Minibinder edits against the leucine-rich repeat-containing protein C10orf11-like protein

The target was the leucine-rich repeat-containing protein C10orf11-like protein from Neoptera.

Target sequence: MDFVIIEEEDLLQDNNIYVNNSAVVFNNKRLSYVGQDCWKIPPVLVQMYGTKVQFLDLSFNCLMTLQGVEMFPNLEELVLDNNKLSDSVLVPQLPNLHILSLNKNNISNLESLLTKIAKNLPSLHYLSLLGNAACPNQLSDADKDEEDYQRYRFYVLYHLPRLKFLDSRCVTSEEWKEAQHRGKFMKIIRPESSHVSHRSDTCGGSPPSTYTPLPTSSRCIGDHQGAYGKCRYRYSGKHSEGNRFIQNSDL

Starting binder sequence: MTKEEIIEEIKRLAEKASKSLDDIRKKEREGYRMISSLDFSDEDKQELNQASMKIFSEVKKEFFERYS

The predicted pose of the binder on its target:
């Protein structure tokens, strides 16, 4: 292992990330470093505050990585609004994290994010994804956006059933029940070789749809996906649009 | 403006910021921007930012008590 990749200048750049001390605000387990354009968490914040921090606000920076966040083991709230986090983001184990806000980042793959969250953030009950491509825009087409947004909310709640808040809105028990009901059908329909799995978790022999991480337009997944043609929205009994149950969720 | 007047303005922002966690954070960030734009030393700005955090932490505490 020959490893002479690091010139002293490269190390100095990593170790000499400028920190605006007037913007470092710490009080009673809360640390804020907002609007400073850092592309990664300055190591000095970890060194000085690490285990003392339960509430961390790093909004309005240029973060492209969460490297260093794992050194805040007692974190309960993490605000990362207005950064540059993408689908490649690594979500560390944060067993006490209750609140994660990721508004206005560059996240487009909802399934990938939810999988990481479910694995690594077991205590999470507040999530916000407003302003990411993964979250349907509620401003452009009222009817289509509402359908897409509702489907998105059901999808998120199925994967993270302990959420109490999503996108600054409370999760009602009716919404939660509908998400669990629809998700059961989605898993059954999804084929194993694509985003749509086989219908293996059917409710009463009807084909639950697959709420794969497919784009919200997965309702039009051709007949070779067959599973959508057996969507039992009539199972809910509440909507005559049954064959479109898993259509672009109206979240 | 004096430090006391700035703190009172921060308190007024905090009073308006009670409807959601996002609104509380938005108002808190408005406070940080206001303090950053002031003609004070870095030490004075740090003091004002500390006072702002204390004020908004109480608002967040009240929000979470209602939430839970």
């Amino acid at each position: 292992m020959d490893f002479v990749i690091i010139e002293e200048e490269d190390l100095l750049q990593d170790n000499n990330i400028y920190v605006n001390n007037s913007a470092v605000v710490f009080n009673n387990k809360r640390l804020s470093y907002v609007g400073q354009d850092c592309w990664k968490i300055p190591p000095v914040l970890v060194q000085m505050y690490g285990t003392k921090v339960q509430f961390l606000d790093l909004s309005f920076n240029c973060l492209m990585t969460l490297q260093g966040v794992e050194m805040f083991p007692n974190l309960e709230e993490l605000v990362l609004d207005n950064n540059k986090l993408s689908d490649s983001v690594l979500v560390p184990q944060l067993p006490n994290l209750h609140i994660l806000s990721l508004n206005k980042n560059n996240i487009s793959n909802l399934e990938s994010l939810l999988t990481k969250i479910a694995k690594n953030l077991p205590s999470l009950h507040y999530l916000s994804l407003l302003g990411n491509a993964a979250c349907p825009n509620q401003l452009s087409d009222a009817d289509k956006d509402e359908e897409d947004y509702q489907r998105y909310r059901f999808y998120v709640l199925y994967h993270l059933p302990r959420l109490k808040f999503l996108d600054s809105r409370c999760v009602t028990s009716e919404e939660w029940k509908e998400a669990q009901h629809r998700g059961k059908f989605m898993k059954i329909i999804r084929p194993e070789s694509s985003h749509v799995s086989h219908r293996s978790d059917t409710c009463g022999g009807s084909p639950p749809s697959t709420y794969t991480p497919l784009p919200t337009s997965s309702r039009c997944i051709g007949d070779h996906q067959g599973a959508y043609g057996k969507c039992r929205y009539r199972y809910s009994g509440k909507h005559s649009e049954g064959n479109r149950f898993i259509q672009n969720s109206d979240l | 403006m004096t430090k006391e007047e700035i703190i009172e303005e921060i308190k007024r922002l905090a009073e308006k910021a009670s409807k959601s966690l996002d609104d509380i954070r938005k108002k808190e960030r408005e406070g940080y921007r206001m303090i950053s734009s002031l003609d004070f030393s870095d030490e004075d700005k740090q003091e004002l930012n500390q006072a702002s955090m204390k004020i908004f932490s109480e608002v967040k505490k009240e929000f979470f008590e209602r939430y839970s």

All structures and binding outcomes described here were predicted by computer, and none was measured in an experiment.

The first mutant, Lys19→Gly with Arg29→Gly, was predicted to bind more tightly than the starting binder. Arg29, in helix 2, had rested against target Val34 and Phe60, which glycine only grazed, while loop position 19 made little contact either way. The binder shifted, bringing its Arg33 onto target Phe60 and its Asp22 into a hydrogen bond with target Asn103. Neither edit could be credited alone, and the pair became the working design.

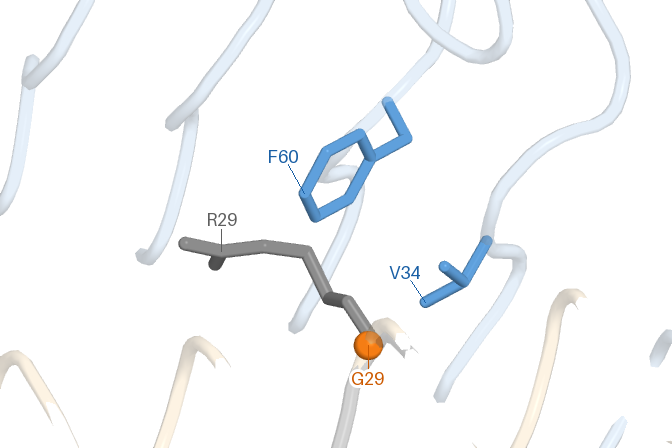
Arg29→Gly beside target Val34 and Phe60, with the old side chain in gray, the new residue in orange and target residues in blue. In every panel, a dashed line is a polar contact in that particular model; the text follows the consensus of the predictions, so the two can differ.

Leu21→Phe with Glu62→Ser underperformed the working design in silico. In helix 2, Phe21 kept leucine's contact with target Tyr126 and also reached Ile99, while position 62 in helix 3 stayed off the interface. Binder Arg25 moved its salt bridge from target Glu77 to Asp81. These contacts did not clearly explain the loss.

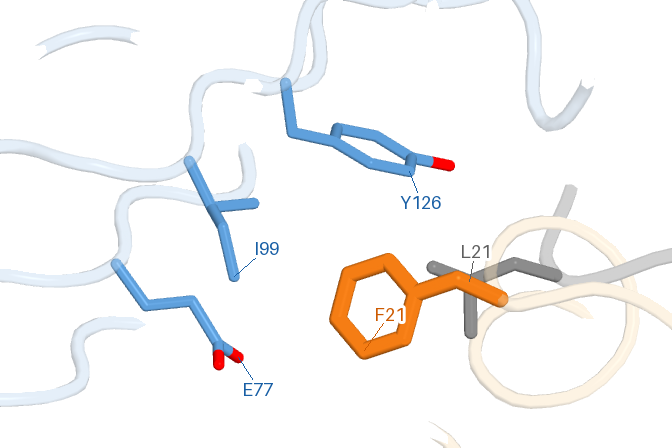
Leu21→Phe with target Glu77, Ile99 and Tyr126.

Lys16→Phe with Ser36→Tyr was computed to be strongly unfavorable, and the binder could not be placed reliably. Lys16 in helix 1 had no lasting target contact, and Ser36 in helix 2 had only brushed the target's Gln36. Tyrosine may have been too bulky there, but either edit could have been responsible.

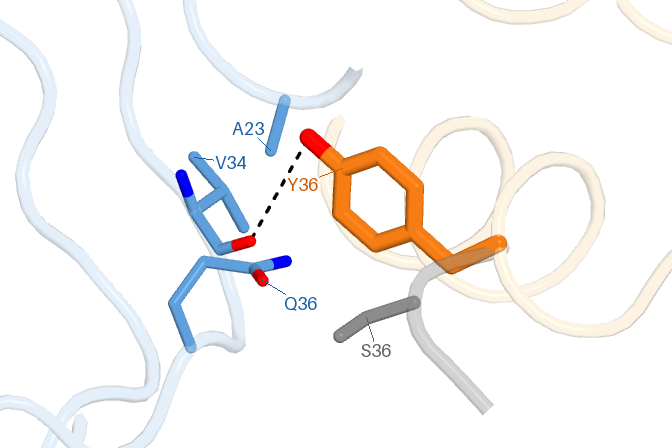
Ser36→Tyr near target Ala23, Val34 and Gln36.

Lys27→Glu with Ser36→Gln, both in helix 2, outperformed the working design in silico. Position 27 had no stable partner before or after, while the longer glutamine lightly touched target Asn20 as well as target Gln36. The gain may have come from an adjusted pose, in which binder Gln50 hydrogen-bonded to target Asn27 and binder Arg25 and Ser57 met target Ser101 and Arg30, respectively. Both edits were kept.

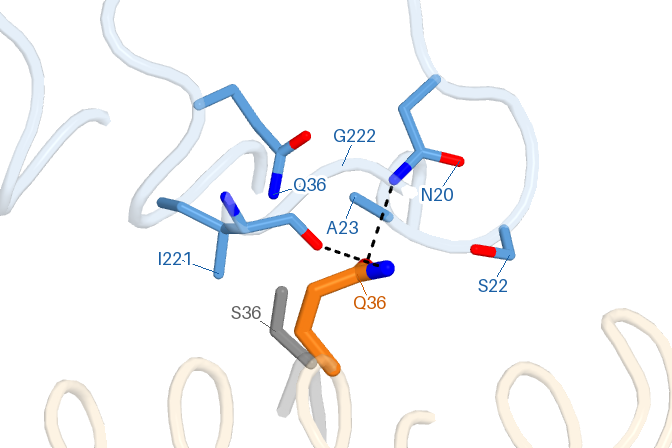
Ser36→Gln near target Asn20, Ser22, Ala23 and Gln36.

The mutant carrying Ser20→Ala and Asp23→Leu was predicted to bind more weakly. Neither position held a target contact before or after, so the interface offered no direct explanation. Serine and aspartate often stabilize the start of a helix, and losing loop residue Ser20 just ahead of helix 2 may have mattered.

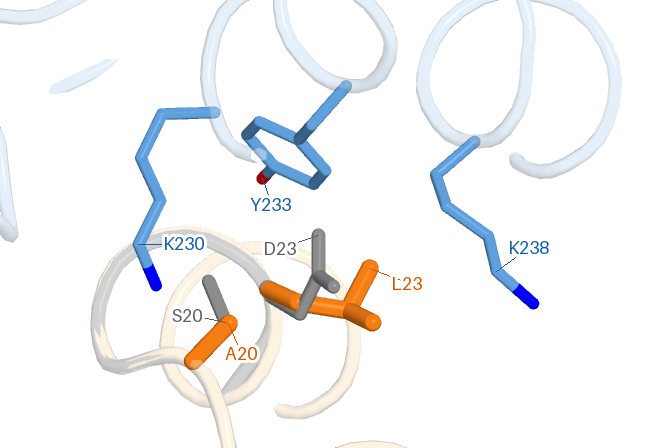
Ser20→Ala and Asp23→Leu with target Lys230, Tyr233 and Lys238.

Ser18→Gly, Glu28→Tyr and Asp39→Pro together left predicted binding about the same. Glu28 in helix 2 had sat near the similarly charged target Asp57, whereas tyrosine lay against that residue and hydrogen-bonded to target Ser32. The other two positions were off the interface. Binder Asn49 lost its hydrogen bond to the backbone of target Ser22, perhaps offsetting any benefit, and the edits were not kept.

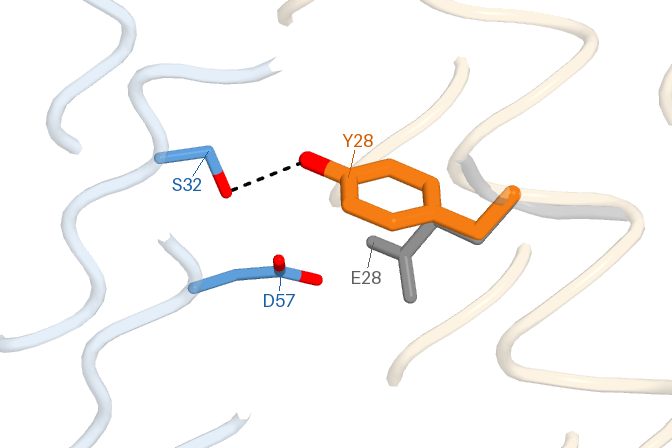
Glu28→Tyr beside target Ser32 and Asp57.

Lys26→Glu with Tyr32→Leu, both in helix 2, was computed to be unfavorable. Glu26 formed a salt bridge with target Lys104, where lysine had had no partner. However, binder Tyr32 had covered target Ser32 and Val34, and leucine reached only Val34. Losing the broad ring probably outweighed the new charge pair.

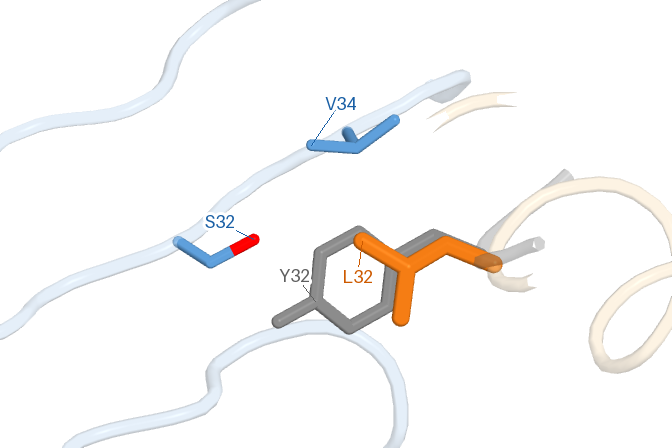
Tyr32→Leu beside target Ser32 and Val34.

Gly29→Arg with Gln50→Lys performed on a par with the working design in silico and was not adopted. The restored arginine leaned on target Phe60 and paired with target Asp81. In helix 3, Lys50 still touched target Val25 but lacked glutamine's hydrogen bonds to target Asn27 and the Phe26 backbone. The gain and loss may have canceled.

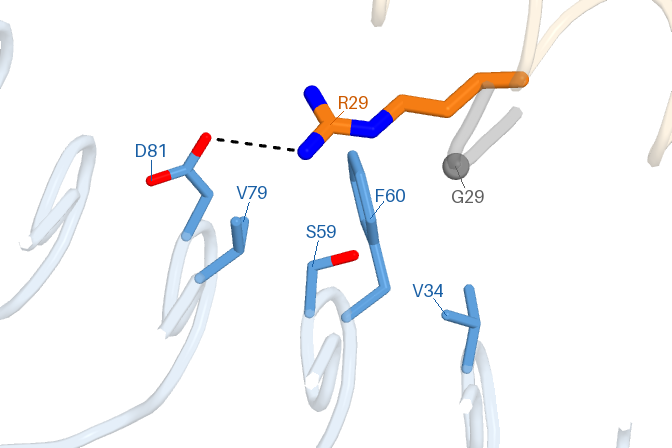
Gly29→Arg with target Val34, Ser59, Phe60 and Asp81.

With Asn49→Val and Phe64→Leu in helix 3, the binder was predicted to bind far more weakly, and no dependable pose emerged. Asn49 had hydrogen-bonded to the backbone of target Ser22 and touched Val25, while Phe64 had lain against target Ile99 and Tyr126. Valine's side chain cannot make that bond and leucine offers less surface, so either could have contributed.

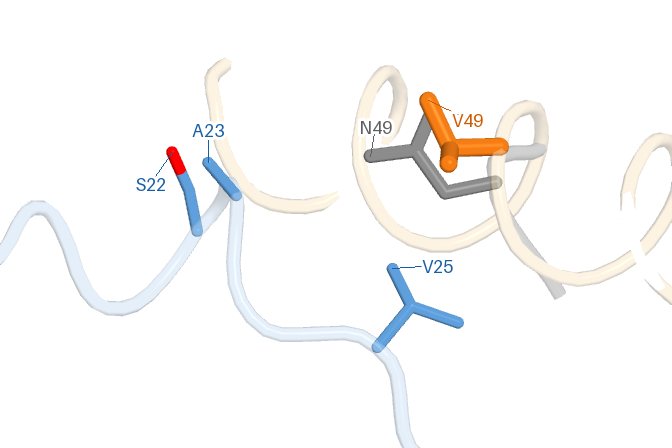
Asn49→Val near target Ser22, Ala23 and Val25.

Lys60→Arg with Phe64→Val, also in helix 3, underperformed in silico. Arg60 reached target Phe55 but gave up lysine's salt bridge to target Glu77 and remained near the positive target Arg30. The small Val64 lost the ring's contacts with target Ile99 and Tyr126. Both losses were plausible causes.

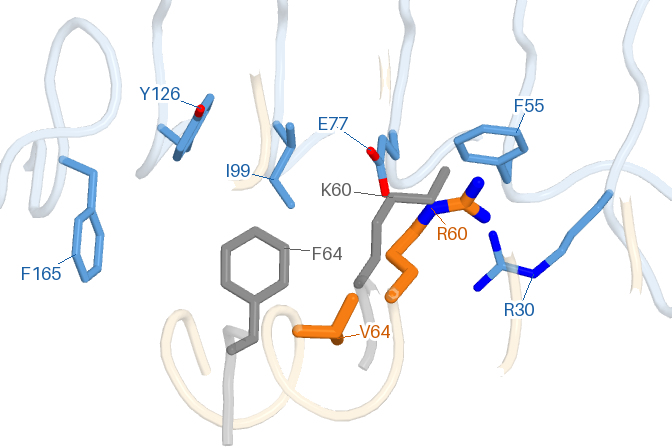
Lys60→Arg and Phe64→Val with target Arg30, Phe55, Glu77, Ile99 and Tyr126.

Met53→Ile with Phe63→Val was computed to be highly unfavorable, leaving the binder's placement uncertain. From helix 3, Met53 had nestled among target Val25, Asn27, Arg30, Leu31 and Ser32, and Phe63 had met target Phe165. The shorter, beta-branched replacements may have fitted these surfaces poorly, and such residues also tend to suit helices less well.

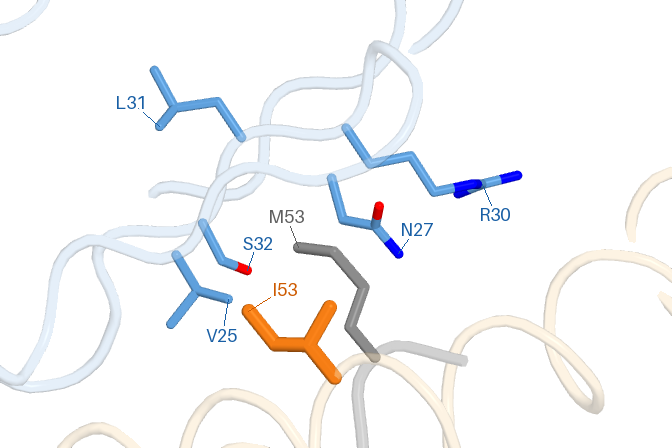
Met53→Ile among target Val25, Asn27, Arg30, Leu31 and Ser32.

The combination of Arg25→Val, Arg33→Leu and Gln50→Phe underperformed by a wide margin in silico. Arg25 in helix 2 had spanned target Val79, Ser101 and Tyr126, hydrogen-bonding to the last, but valine touched only Val79. Leu33 preserved the contact with target Phe60. Phe50 stayed on target Val25 without glutamine's hydrogen bonds, so positions 25 and 50 seemed the likelier sources of the loss.

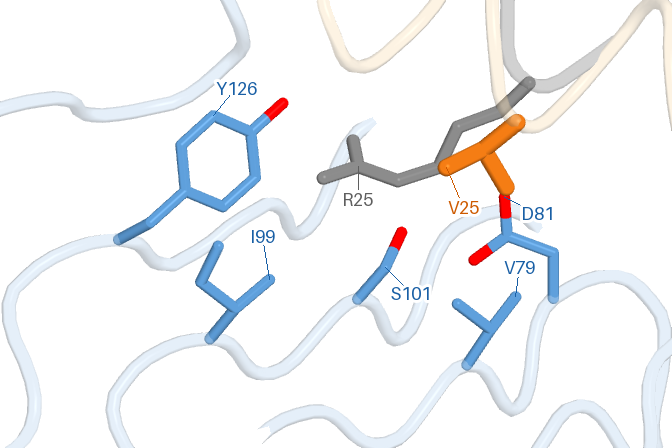
Arg25→Val with target Val79, Ser101 and Tyr126.

Asp23→Leu, Arg25→Phe and Lys26→Glu, all in helix 2, gave a mutant predicted to bind more tightly. Phe25 gave up arginine's hydrogen bond to target Tyr126 but spread across target Glu77, Val79, Ile99 and Ser101, suggesting that this partly hydrophobic patch suited a large ring. Glu26 again paired with target Lys104, and Leu23 remained off the interface. Their separate contributions were unresolved, and all three entered the working design.

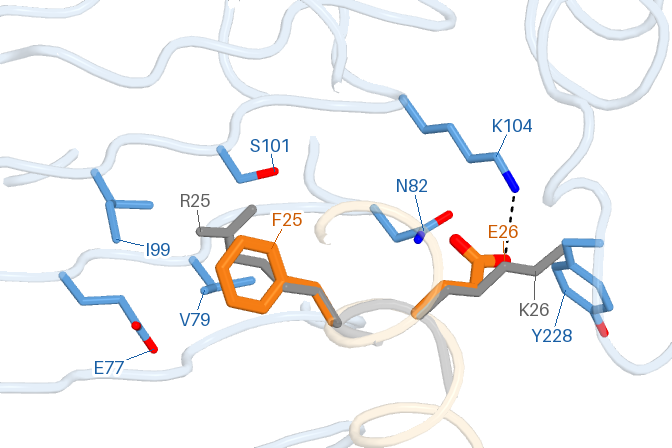
Arg25→Phe and Lys26→Glu with target Glu77, Val79, Ile99, Ser101 and Lys104.

Leu23→Gln, Glu27→Tyr and Arg33→Leu were together computed to be roughly neutral and were not carried forward. Along helix 2, position 23 still had no partner, Tyr27 only skimmed target Arg232, and Leu33 took over arginine's contact with target Phe60. That contact apparently did not require a positive charge.

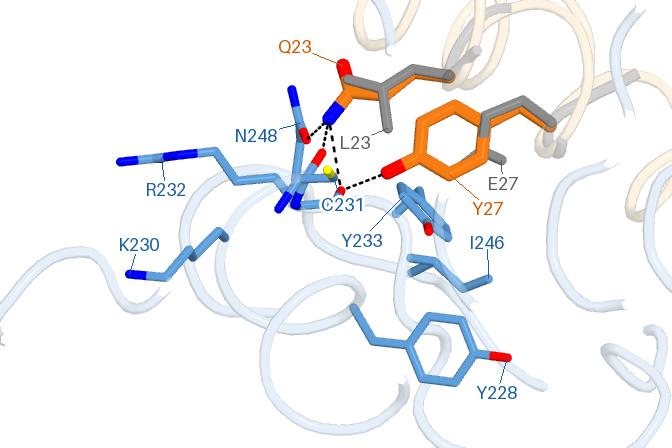
Leu23→Gln and Glu27→Tyr near target Tyr228, Lys230, Arg232 and Tyr233.

The Lys16→Glu and Ser20→Ala mutant was predicted to bind much more weakly and had no trustworthy pose. Lys16 had been off the interface and Ser20 had only grazed target Ser168, so lost contacts could not account for the drop. An effect on the binder's own fold around the loop between helices 1 and 2 was possible.

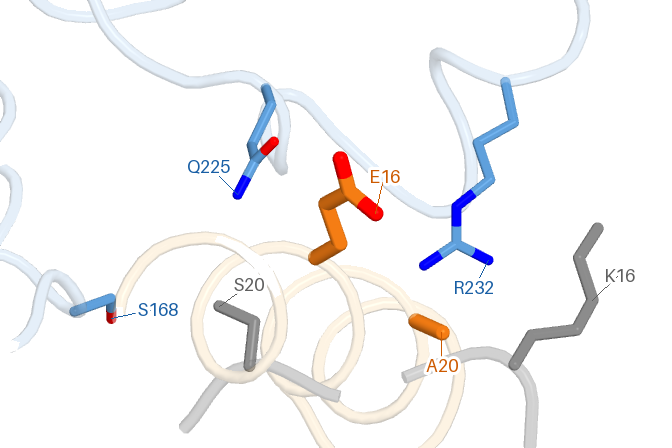
Lys16→Glu and Ser20→Ala with target Ser168, Gln225 and Arg232.

Glu26→Arg with Met53→Tyr greatly underperformed in silico, and the complex could not be modeled with confidence. Arginine put a positive charge where Glu26 had paired with target Lys104. Tyrosine put a rigid ring where flexible Met53 had fitted between target Val25 and Ser32. Repulsion, crowding or both may have been to blame.

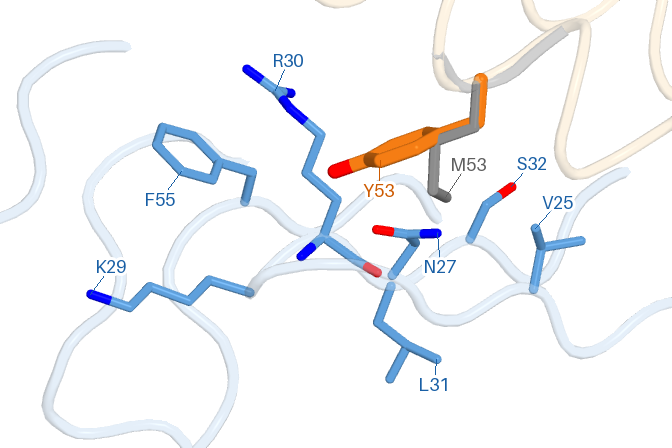
Met53→Tyr among target Val25, Asn27, Arg30, Leu31, Ser32 and Phe55.

The best design overall carried Lys19→Gly, Asp23→Leu, Arg25→Phe, Lys26→Glu, Lys27→Glu, Arg29→Gly and Ser36→Gln. It was predicted to bind far more tightly than the starting binder, with a confidently modeled interface.

Final binder sequence: MTKEEIIEEIKRLAEKASGSLDLIFEEEGEGYRMIQSLDFSDEDKQELNQASMKIFSEVKKEFFERYS

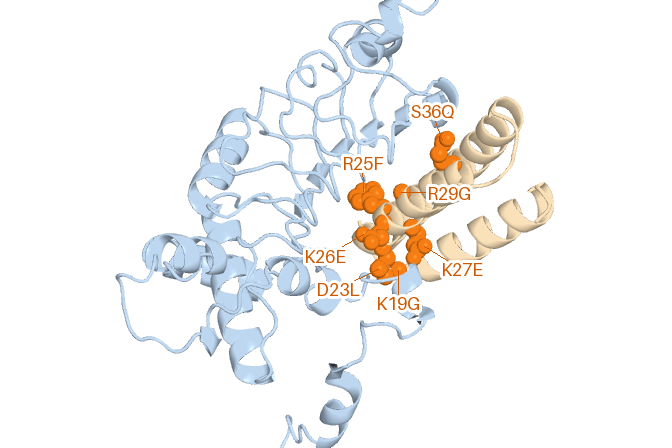
The final complex, with the target in pale blue, the binder in pale orange and side chains that differ from the start as orange spheres.

The predictions favored a binder that engaged this target through helices 2 and 3, although grouped edits left each position's role an inference. On helix 2, they favored a large aromatic residue at 25 over target Val79 and Ile99, an acidic residue at 26 facing target Lys104, and tyrosine at 32 across target Ser32 and Val34. On helix 3, they favored amides at 49 and 50 to hydrogen-bond with the target backbone, flexible methionine at 53, lysine at 60 beside target Glu77, and phenylalanines at 63 and 64 against target Phe165 and Ile99.

Binder positions 23, 27 and 33 appeared more tolerant. The predictions disfavored mutants that shrank the side chains at 25, 32, 63 or 64, replaced Asn49 or Met53, reversed the charge of Glu26, or placed a ring at 21 or 36. They also disfavored every mutant that altered Lys16 or Ser20, even though those binder residues had little or no contact with the target.